Mutating a minibinder against the DOMON domain protein Y73F4A.2

The target is the DOMON domain-containing protein Y73F4A.2 from Caenorhabditis elegans.

Target sequence: KTCKYDSSDFEVYWRFANNSINMQFMNTDIKNNEWTGVGFGDDKNNFVGVFFMVSNNQVTVRTGSTTQHGPPTFTQSGTNTASVSTQALNYFPEDKTMSAVVQIPIQFNGRSLQSCQKWRFVKSGKIENGQLTRNDKSPKEKKVCPMECN

Starting binder: NSWLKERHQDVIDELKDSKEPAEVRLRALAKRAKAEVTDGNAAQIKKQVEEFYASVSDPRAQKLATKLIAAHEFYLGVLLNQ

The two are predicted to dock like this:
Amino acid sequence: KTCKYDSSDFEVYWRFANNSINMQFMNTDIKNNEWTGVGFGDDKNNFVGVFFMVSNNQVTVRTGSTTQHGPPTFTQSGTNTASVSTQALNYFPEDKTMSAVVQIPIQFNGRSLQSCQKWRFVKSGKIENGQLTRNDKSPKEKKVCPMECN
Amino acid sequence: NSWLKERHQDVIDELKDSKEPAEVRLRALAKRAKAEVTDGNAAQIKKQVEEFYASVSDPRAQKLATKLIAAHEFYLGVLLNQ
């Protein structure tokens, strides 16, 4: 069974399988040199997430943590429990659209994603001199129960 | 596979009244894909939509093709994860 989250800037599908959340993440209003992402956690001052950076008209993926008001702090790459699997990282500049297919383990960055909790969709921030900056816009929030897709 | 068929139906519905040449072509492609898509041919159909995207400049057709490509990418990723 496939779940959906849809808003003015996001079209996201996900399905729980094999102790992972399989997600298609699409942001339809993102410019080159911006970042976007999805965070997990009820605590607005500290949540973990998957972040997509668009630069040179290409998308890359990092994981880490952030606060509602701060830039992400990235997880050290190479740890199995912190890693996500990605496919199909695409950016369509004429459409201002990025898409990514990610497989996120339910034990992710020291937290379980199995329980019902808030998911936070960060629309955009800027990338300046290779560093992510924070946009003043608040993330869009949704209470999600990943295993109860109805 | 029924989920993918619904994603193609969404495009068919969005374009039901269009007379723009690229959009008519995409609607026809989506109708064929909806009828034919299976687990075994989902990758081939994705490639056909990618070729369509590259062949047109109509922004609405490109955006809808992008959505279909993403849907196929997600579906194929789920198959690999099973």

All structures and binding outcomes described here are computed predictions, not measurements.

Trial 1 makes the binder mutation Asn81Ser, in helix 4, and it is predicted to be tolerated, with no real change. Asn81 hydrogen bonds to target Asn22 and Gln103 and has a backbone hydrogen bond with Asn18, while serine only grazes Asn18 and Asn22. Either those bonds matter little or new contacts compensate, from binder Arg7 to target Tyr13 and binder Lys63 to target Thr28. The starting design remains the parent, meaning the best design so far.

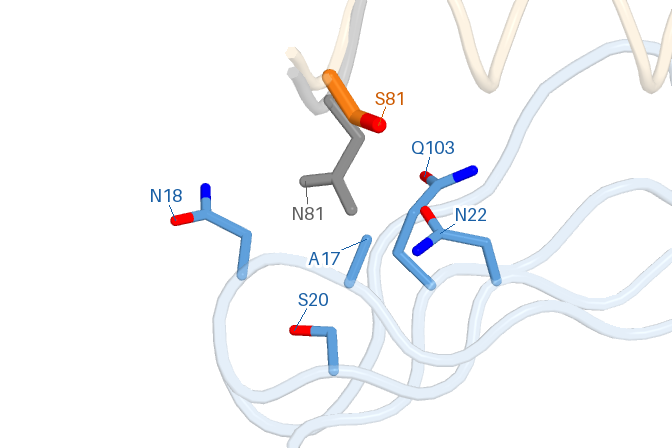
Asn81Ser, with the old side chain gray, the new one orange, and target Ala17, Asn18, Ser20, Asn22 and Gln103 blue. These views use one predicted model apiece and draw its polar contacts as dashes; some don't hold up in repeat predictions, and the text doesn't count them.

Trial 2, Tyr53Met in helix 3, gives a poorer predicted binder than the parent. Tyrosine rests against target Phe92, and methionine may be a weak substitute because it offers neither a ring nor a strongly polar group. The mutant cannot be placed reliably on the target, so its own contacts are unknown.

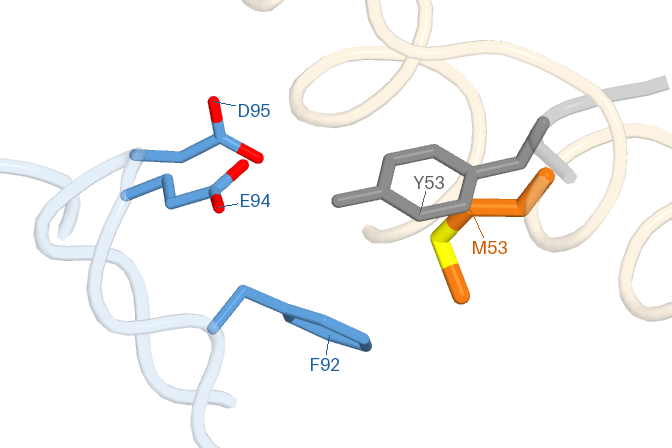
Tyr53Met beside target Phe92, Glu94 and Asp95.

Trial 3 combines Arg7Leu in helix 1 with Lys67Glu and Phe74His in helix 4, and the result is probably a poorer predicted binder. In the parent, Arg7 brushes target Tyr13, Lys67 forms a salt bridge with target Glu11, and Phe74 covers a patch around target Tyr13 and Met23. Glu67 could repel Glu11, and histidine is less hydrophobic than phenylalanine, but the new complex is uncertain and no single mutation can be blamed.

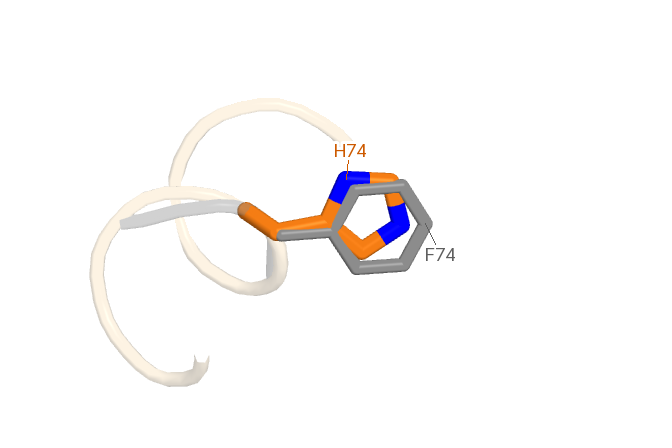
Phe74His, with the old binder overlaid on the new pose.

In trial 4, Thr66Asp in helix 4 is predicted to be damaging. Threonine lies against target Phe92, and no dependable arrangement emerges for the mutant. Plausibly an aromatic surface suits threonine's methyl group better than a carboxylate, which is costly to strip of water.

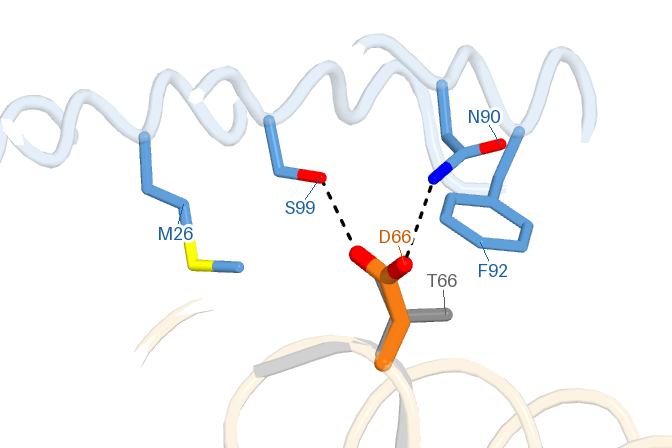
Thr66Asp near target Met26, Asn90, Phe92 and Ser99, with the old binder overlaid on the new pose.

Trial 5 tries Phe74Val, which is a poorer predicted binder. The parent's ring reaches from helix 4 to target Thr2, Tyr13, Trp14, Asn22, Met23 and Gln24. Valine is also hydrophobic, but likely too short to span that patch, although the mutant's position is too uncertain to confirm this.

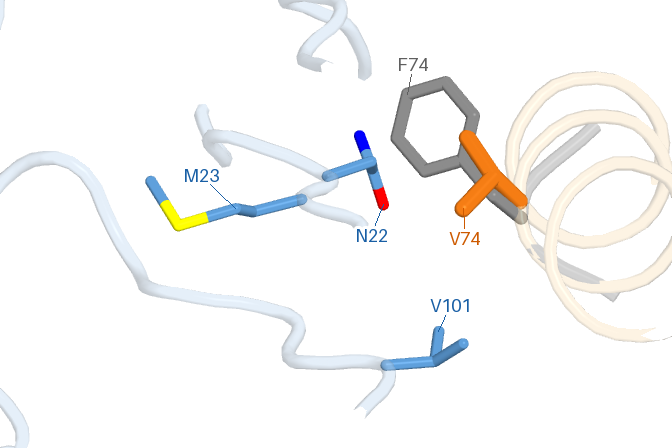
Phe74Val near target Asn22, Met23 and Val101, with the old binder superimposed on the new pose.

Asn81Pro, in trial 6, is predicted to be damaging. The mutant has no well-defined placement. Since serine gives up the hydrogen bonds to target Asn18, Asn22 and Gln103 without harm, the likelier problem is proline itself, which lacks a backbone NH and may distort the end of helix 4.

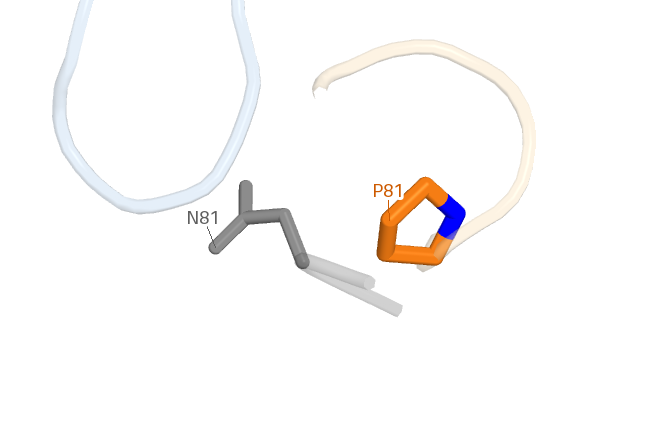
Asn81Pro, with the old binder superimposed on the new pose.

Trial 7 makes Phe74Ser and yields a poorer predicted binder. Where it sits on the target is unclear, but a small polar side chain can hardly replace the ring's broad contact around target Tyr13 and Met23. Together with valine, this suggests that the position needs bulk.

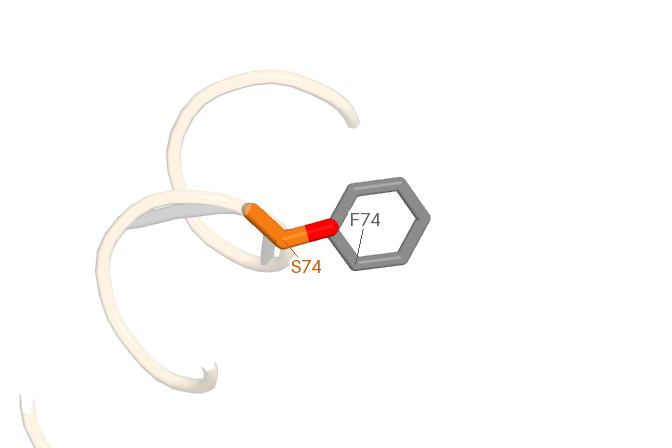
Phe74Ser, shown with the old binder laid over the new pose.

In trial 8, the helix 4 mutation Lys63Asn is predicted to be damaging. Lysine only skims target Asp95 in the parent, and the mutant complex is unresolved, so the contacts do not explain the result. Lysine's reach or its charge near an acidic residue may matter.

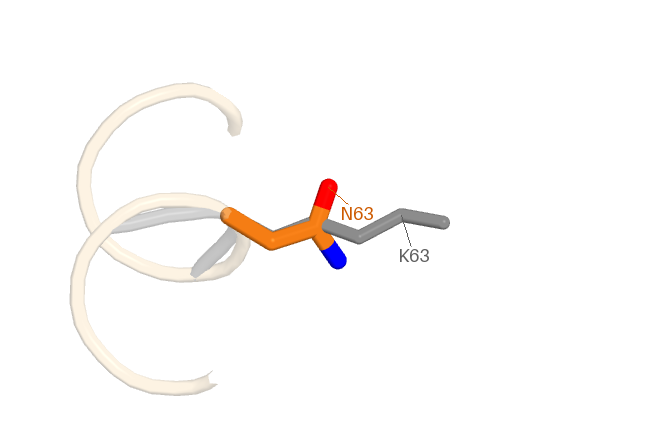
Lys63Asn, shown with the old binder laid over the new pose.

Trial 9 brings Tyr53Lys in helix 3 together with Gln62Lys and Glu73Gln in helix 4, and this design is a far better predicted binder. Position 53 trades its contact with target Phe92 for a salt bridge to Asp95. Position 62, previously just within reach of target Glu94 and Asp95, now forms a salt bridge with Glu94. Gln73 keeps glutamate's contact with target Ala88 and its hydrogen bond to Asn90.

Elsewhere, binder Lys63 gains hydrogen bonds to the backbone of target Thr28 and Asp95, and binder Arg7 hydrogen bonds to target Tyr13. Binder Ala70 eases away from target Gln24, and binder Phe74 from target Thr2 and Trp14. Each mutation makes the binder more positive, which plausibly suits the acidic Glu94 and Asp95, but none can be credited alone. All three are carried forward as the new parent.

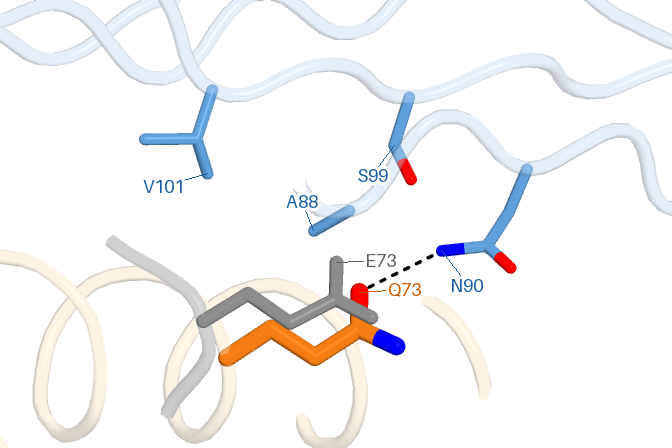
Glu73Gln beside target Ala88, Asn90, Ser99 and Val101.

Trial 10 adds Glu14Leu in helix 1, Lys53His in helix 3 and Tyr75Phe in helix 4, a set predicted to be tolerated without benefit. Positions 14 and 75 make no consistent contact with the target before or after. His53 replaces the salt bridge to target Asp95 with a hydrogen bond and close contact, so a polar partner may suffice here. Binder Lys63, Phe74 and Leu79 lose interactions with target Asp95, Asn22 and Arg15, respectively. The parent stays.

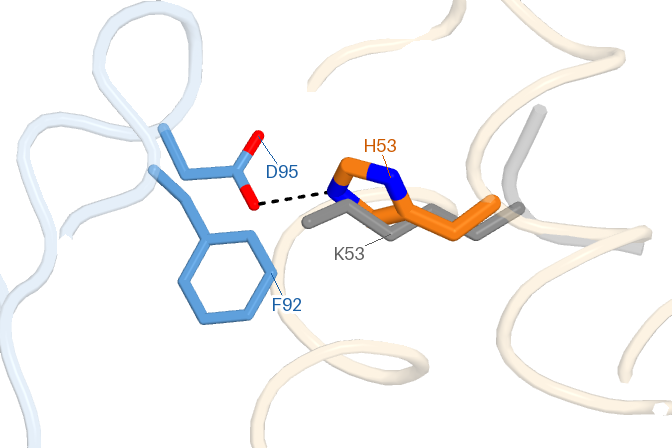
Lys53His beside target Phe92 and Asp95.

Trial 11, Ala70Leu in helix 4, is predicted to be advantageous. Alanine scarcely reaches target Gln24, Met26 and Ser99. Leucine nestles against Met26, Asn90, Phe92 and Ser99, and has a backbone hydrogen bond with Gln24. It appears to fill a partly hydrophobic gap, outweighing the packing lost between binder Lys67 and target Glu11 and Met26, and between binder Phe74 and target Asn22. Leu70 joins the parent.

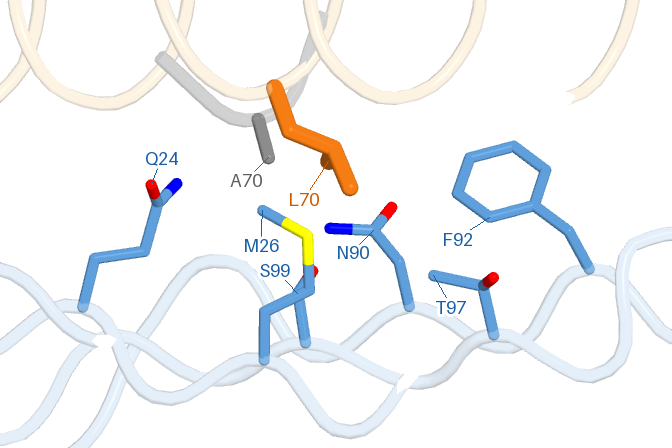
Ala70Leu among target Gln24, Met26, Asn90, Phe92, Thr97 and Ser99.

With Gln82Asn at the binder's C-terminus, trial 12 is neither a better nor a poorer predicted binder. Glutamine lightly touches target Arg15, Ala17 and Asn22, whereas asparagine makes a backbone hydrogen bond with Arg15 and a hydrogen bond to Asn18. Bonds from a loose chain end may gain little over bonds to water. The mutation is not kept.

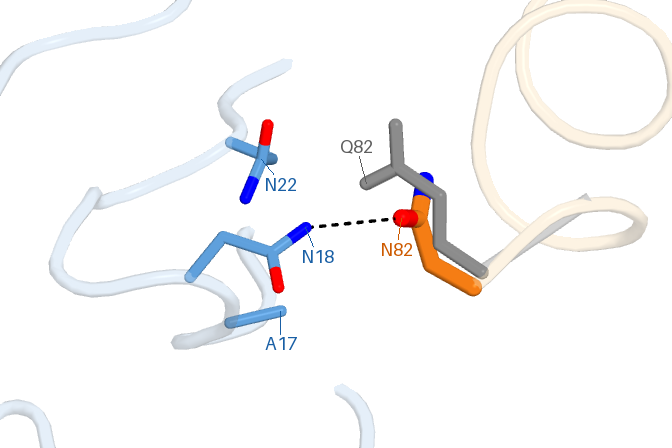
Gln82Asn beside target Ala17, Asn18 and Asn22.

Trial 13 makes Trp3Phe in helix 1 and gives a better predicted binder. Both rings lie against target Thr2 and Tyr13, so the local contacts do not explain the gain. Binder Phe74 does recover its contact with target Asn22, suggesting that the smaller ring lets the binder settle more comfortably. Phe3 is carried forward.

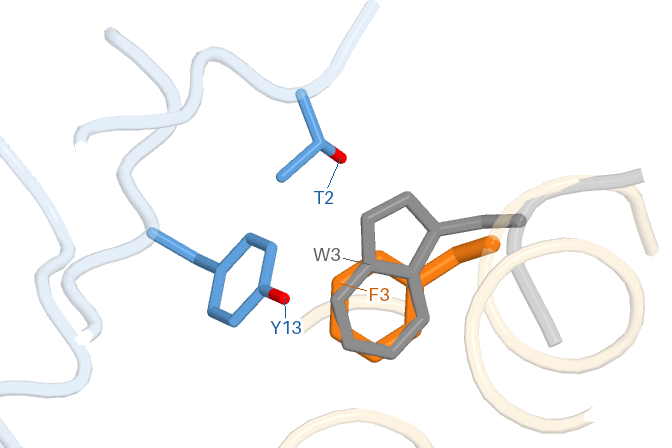
Trp3Phe beside target Thr2 and Tyr13.

In trial 14, Arg7Trp in helix 1 is predicted to be severely damaging. Arginine both leans on target Tyr13 and hydrogen bonds to it, despite the like charge of target Lys4 nearby. Tryptophan keeps only the packing. Binder Phe3 also loses contact with Tyr13, and binder Lys53 and Lys63 let go of target Glu94 and Thr28, respectively, although binder Lys62 regains a salt bridge to Glu94. The bulky ring may crowd Phe3 and shift the interface.

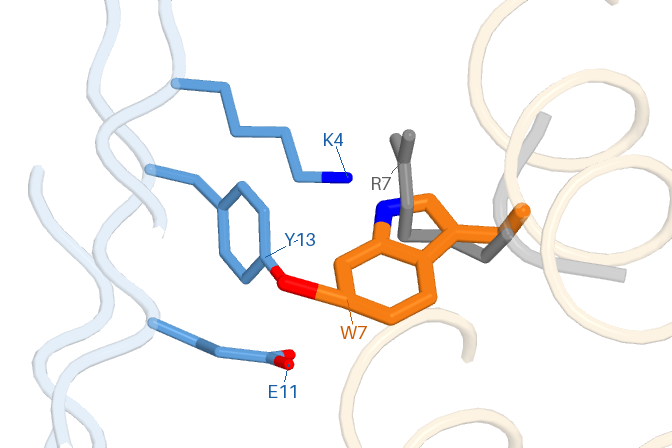
Arg7Trp beside target Lys4, Glu11 and Tyr13.

Trial 15, Leu79Val in helix 4, produces a poorer predicted binder. Both residues touch target Arg15, but the backbone hydrogen bond with it disappears, and binder Phe74 loses contact with target Tyr13 and Asn22. Valine is shorter and branches close to the backbone, which may unsettle this end of the helix.

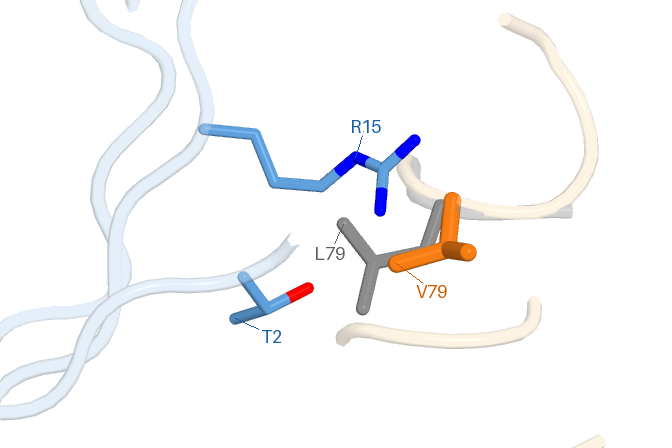
Leu79Val beside target Thr2 and Arg15.

Leu70Trp, in trial 16, makes a far poorer predicted binder. Leucine fits among target Met26, Asn90, Phe92 and Ser99, while the tryptophan variant finds no convincing fit. The simplest reading is a space of limited size, which alanine underfills and tryptophan overfills.

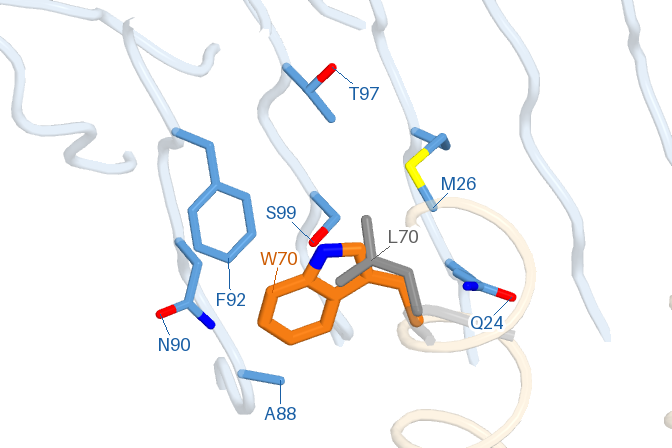
Leu70Trp among target Gln24, Met26, Ala88, Asn90, Phe92, Thr97 and Ser99.

Trial 17 tries Lys63His, which is predicted to be strongly damaging. Histidine still touches target Thr28 and Asp95 but lacks lysine's hydrogen bonds to their backbone. Salt bridges also vanish between binder Lys53 and target Glu94 and Asp95, and between binder Asp10 and target Lys4. New contacts farther along helix 4, with target Arg15 and Asn18, do not compensate. Since asparagine also fares poorly here, the site seems to need lysine's length and charged tip.

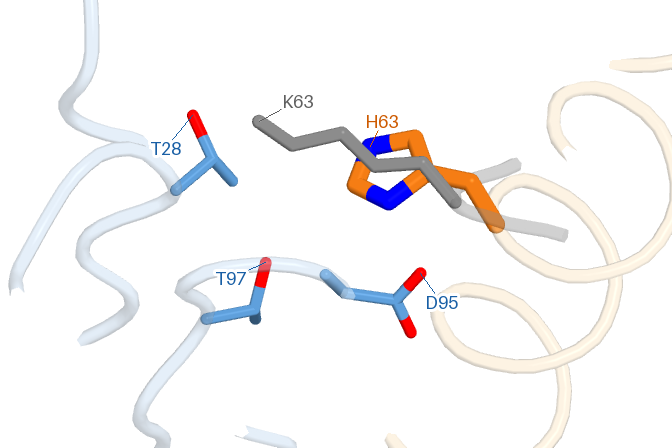
Lys63His beside target Thr28, Asp95 and Thr97.

The best design overall comes from trial 13. It carries Trp3Phe, Tyr53Lys, Gln62Lys, Ala70Leu and Glu73Gln, and is a far better predicted binder than the starting design, with a confidently modelled interface.

Final binder: NSFLKERHQDVIDELKDSKEPAEVRLRALAKRAKAEVTDGNAAQIKKQVEEFKASVSDPRAKKLATKLILAHQFYLGVLLNQ

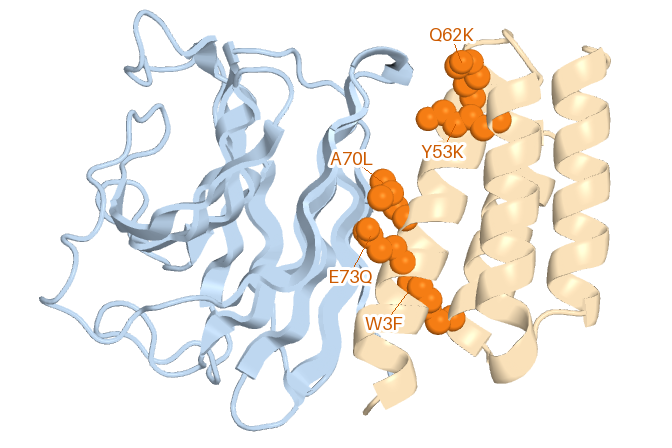
The whole final complex, with the target pale blue, the binder pale orange and side chains that differ from the start as orange spheres.

For this target, the predictions favor an interface carried by helix 4, with hydrophobic side chains of well-matched size. Binder position 74 prefers a large aromatic ring against target Tyr13, Asn22, Met23, Gln24 and Val101, and position 70 a medium aliphatic residue such as leucine against target Met26 and Phe92. Around them, binder Thr66 meets target Phe92, Leu79 meets target Arg15, Lys67 pairs with target Glu11, and Gln73 hydrogen bonds to target Asn90.

Near target Glu94 and Asp95, the predictions favor positive charge and hydrogen bond donors. Binder Lys63 reaches the backbone of target Thr28 and Asp95, and Lys53 supplies salt bridges, though histidine there is tolerated in one combination. The salt bridge from binder Lys62 comes and goes, so its role is less certain. At target Tyr13, the favored binder pairing is Phe3 with a hydrogen-bonding Arg7.

The predictions argue against small residues at binder position 74, tryptophan at 7 or 70, shorter replacements for Lys63, aspartate at 66, methionine at 53, valine at 79 and proline at 81. Hydrogen bonds from positions 81 and 82 appear to add little to predicted binding.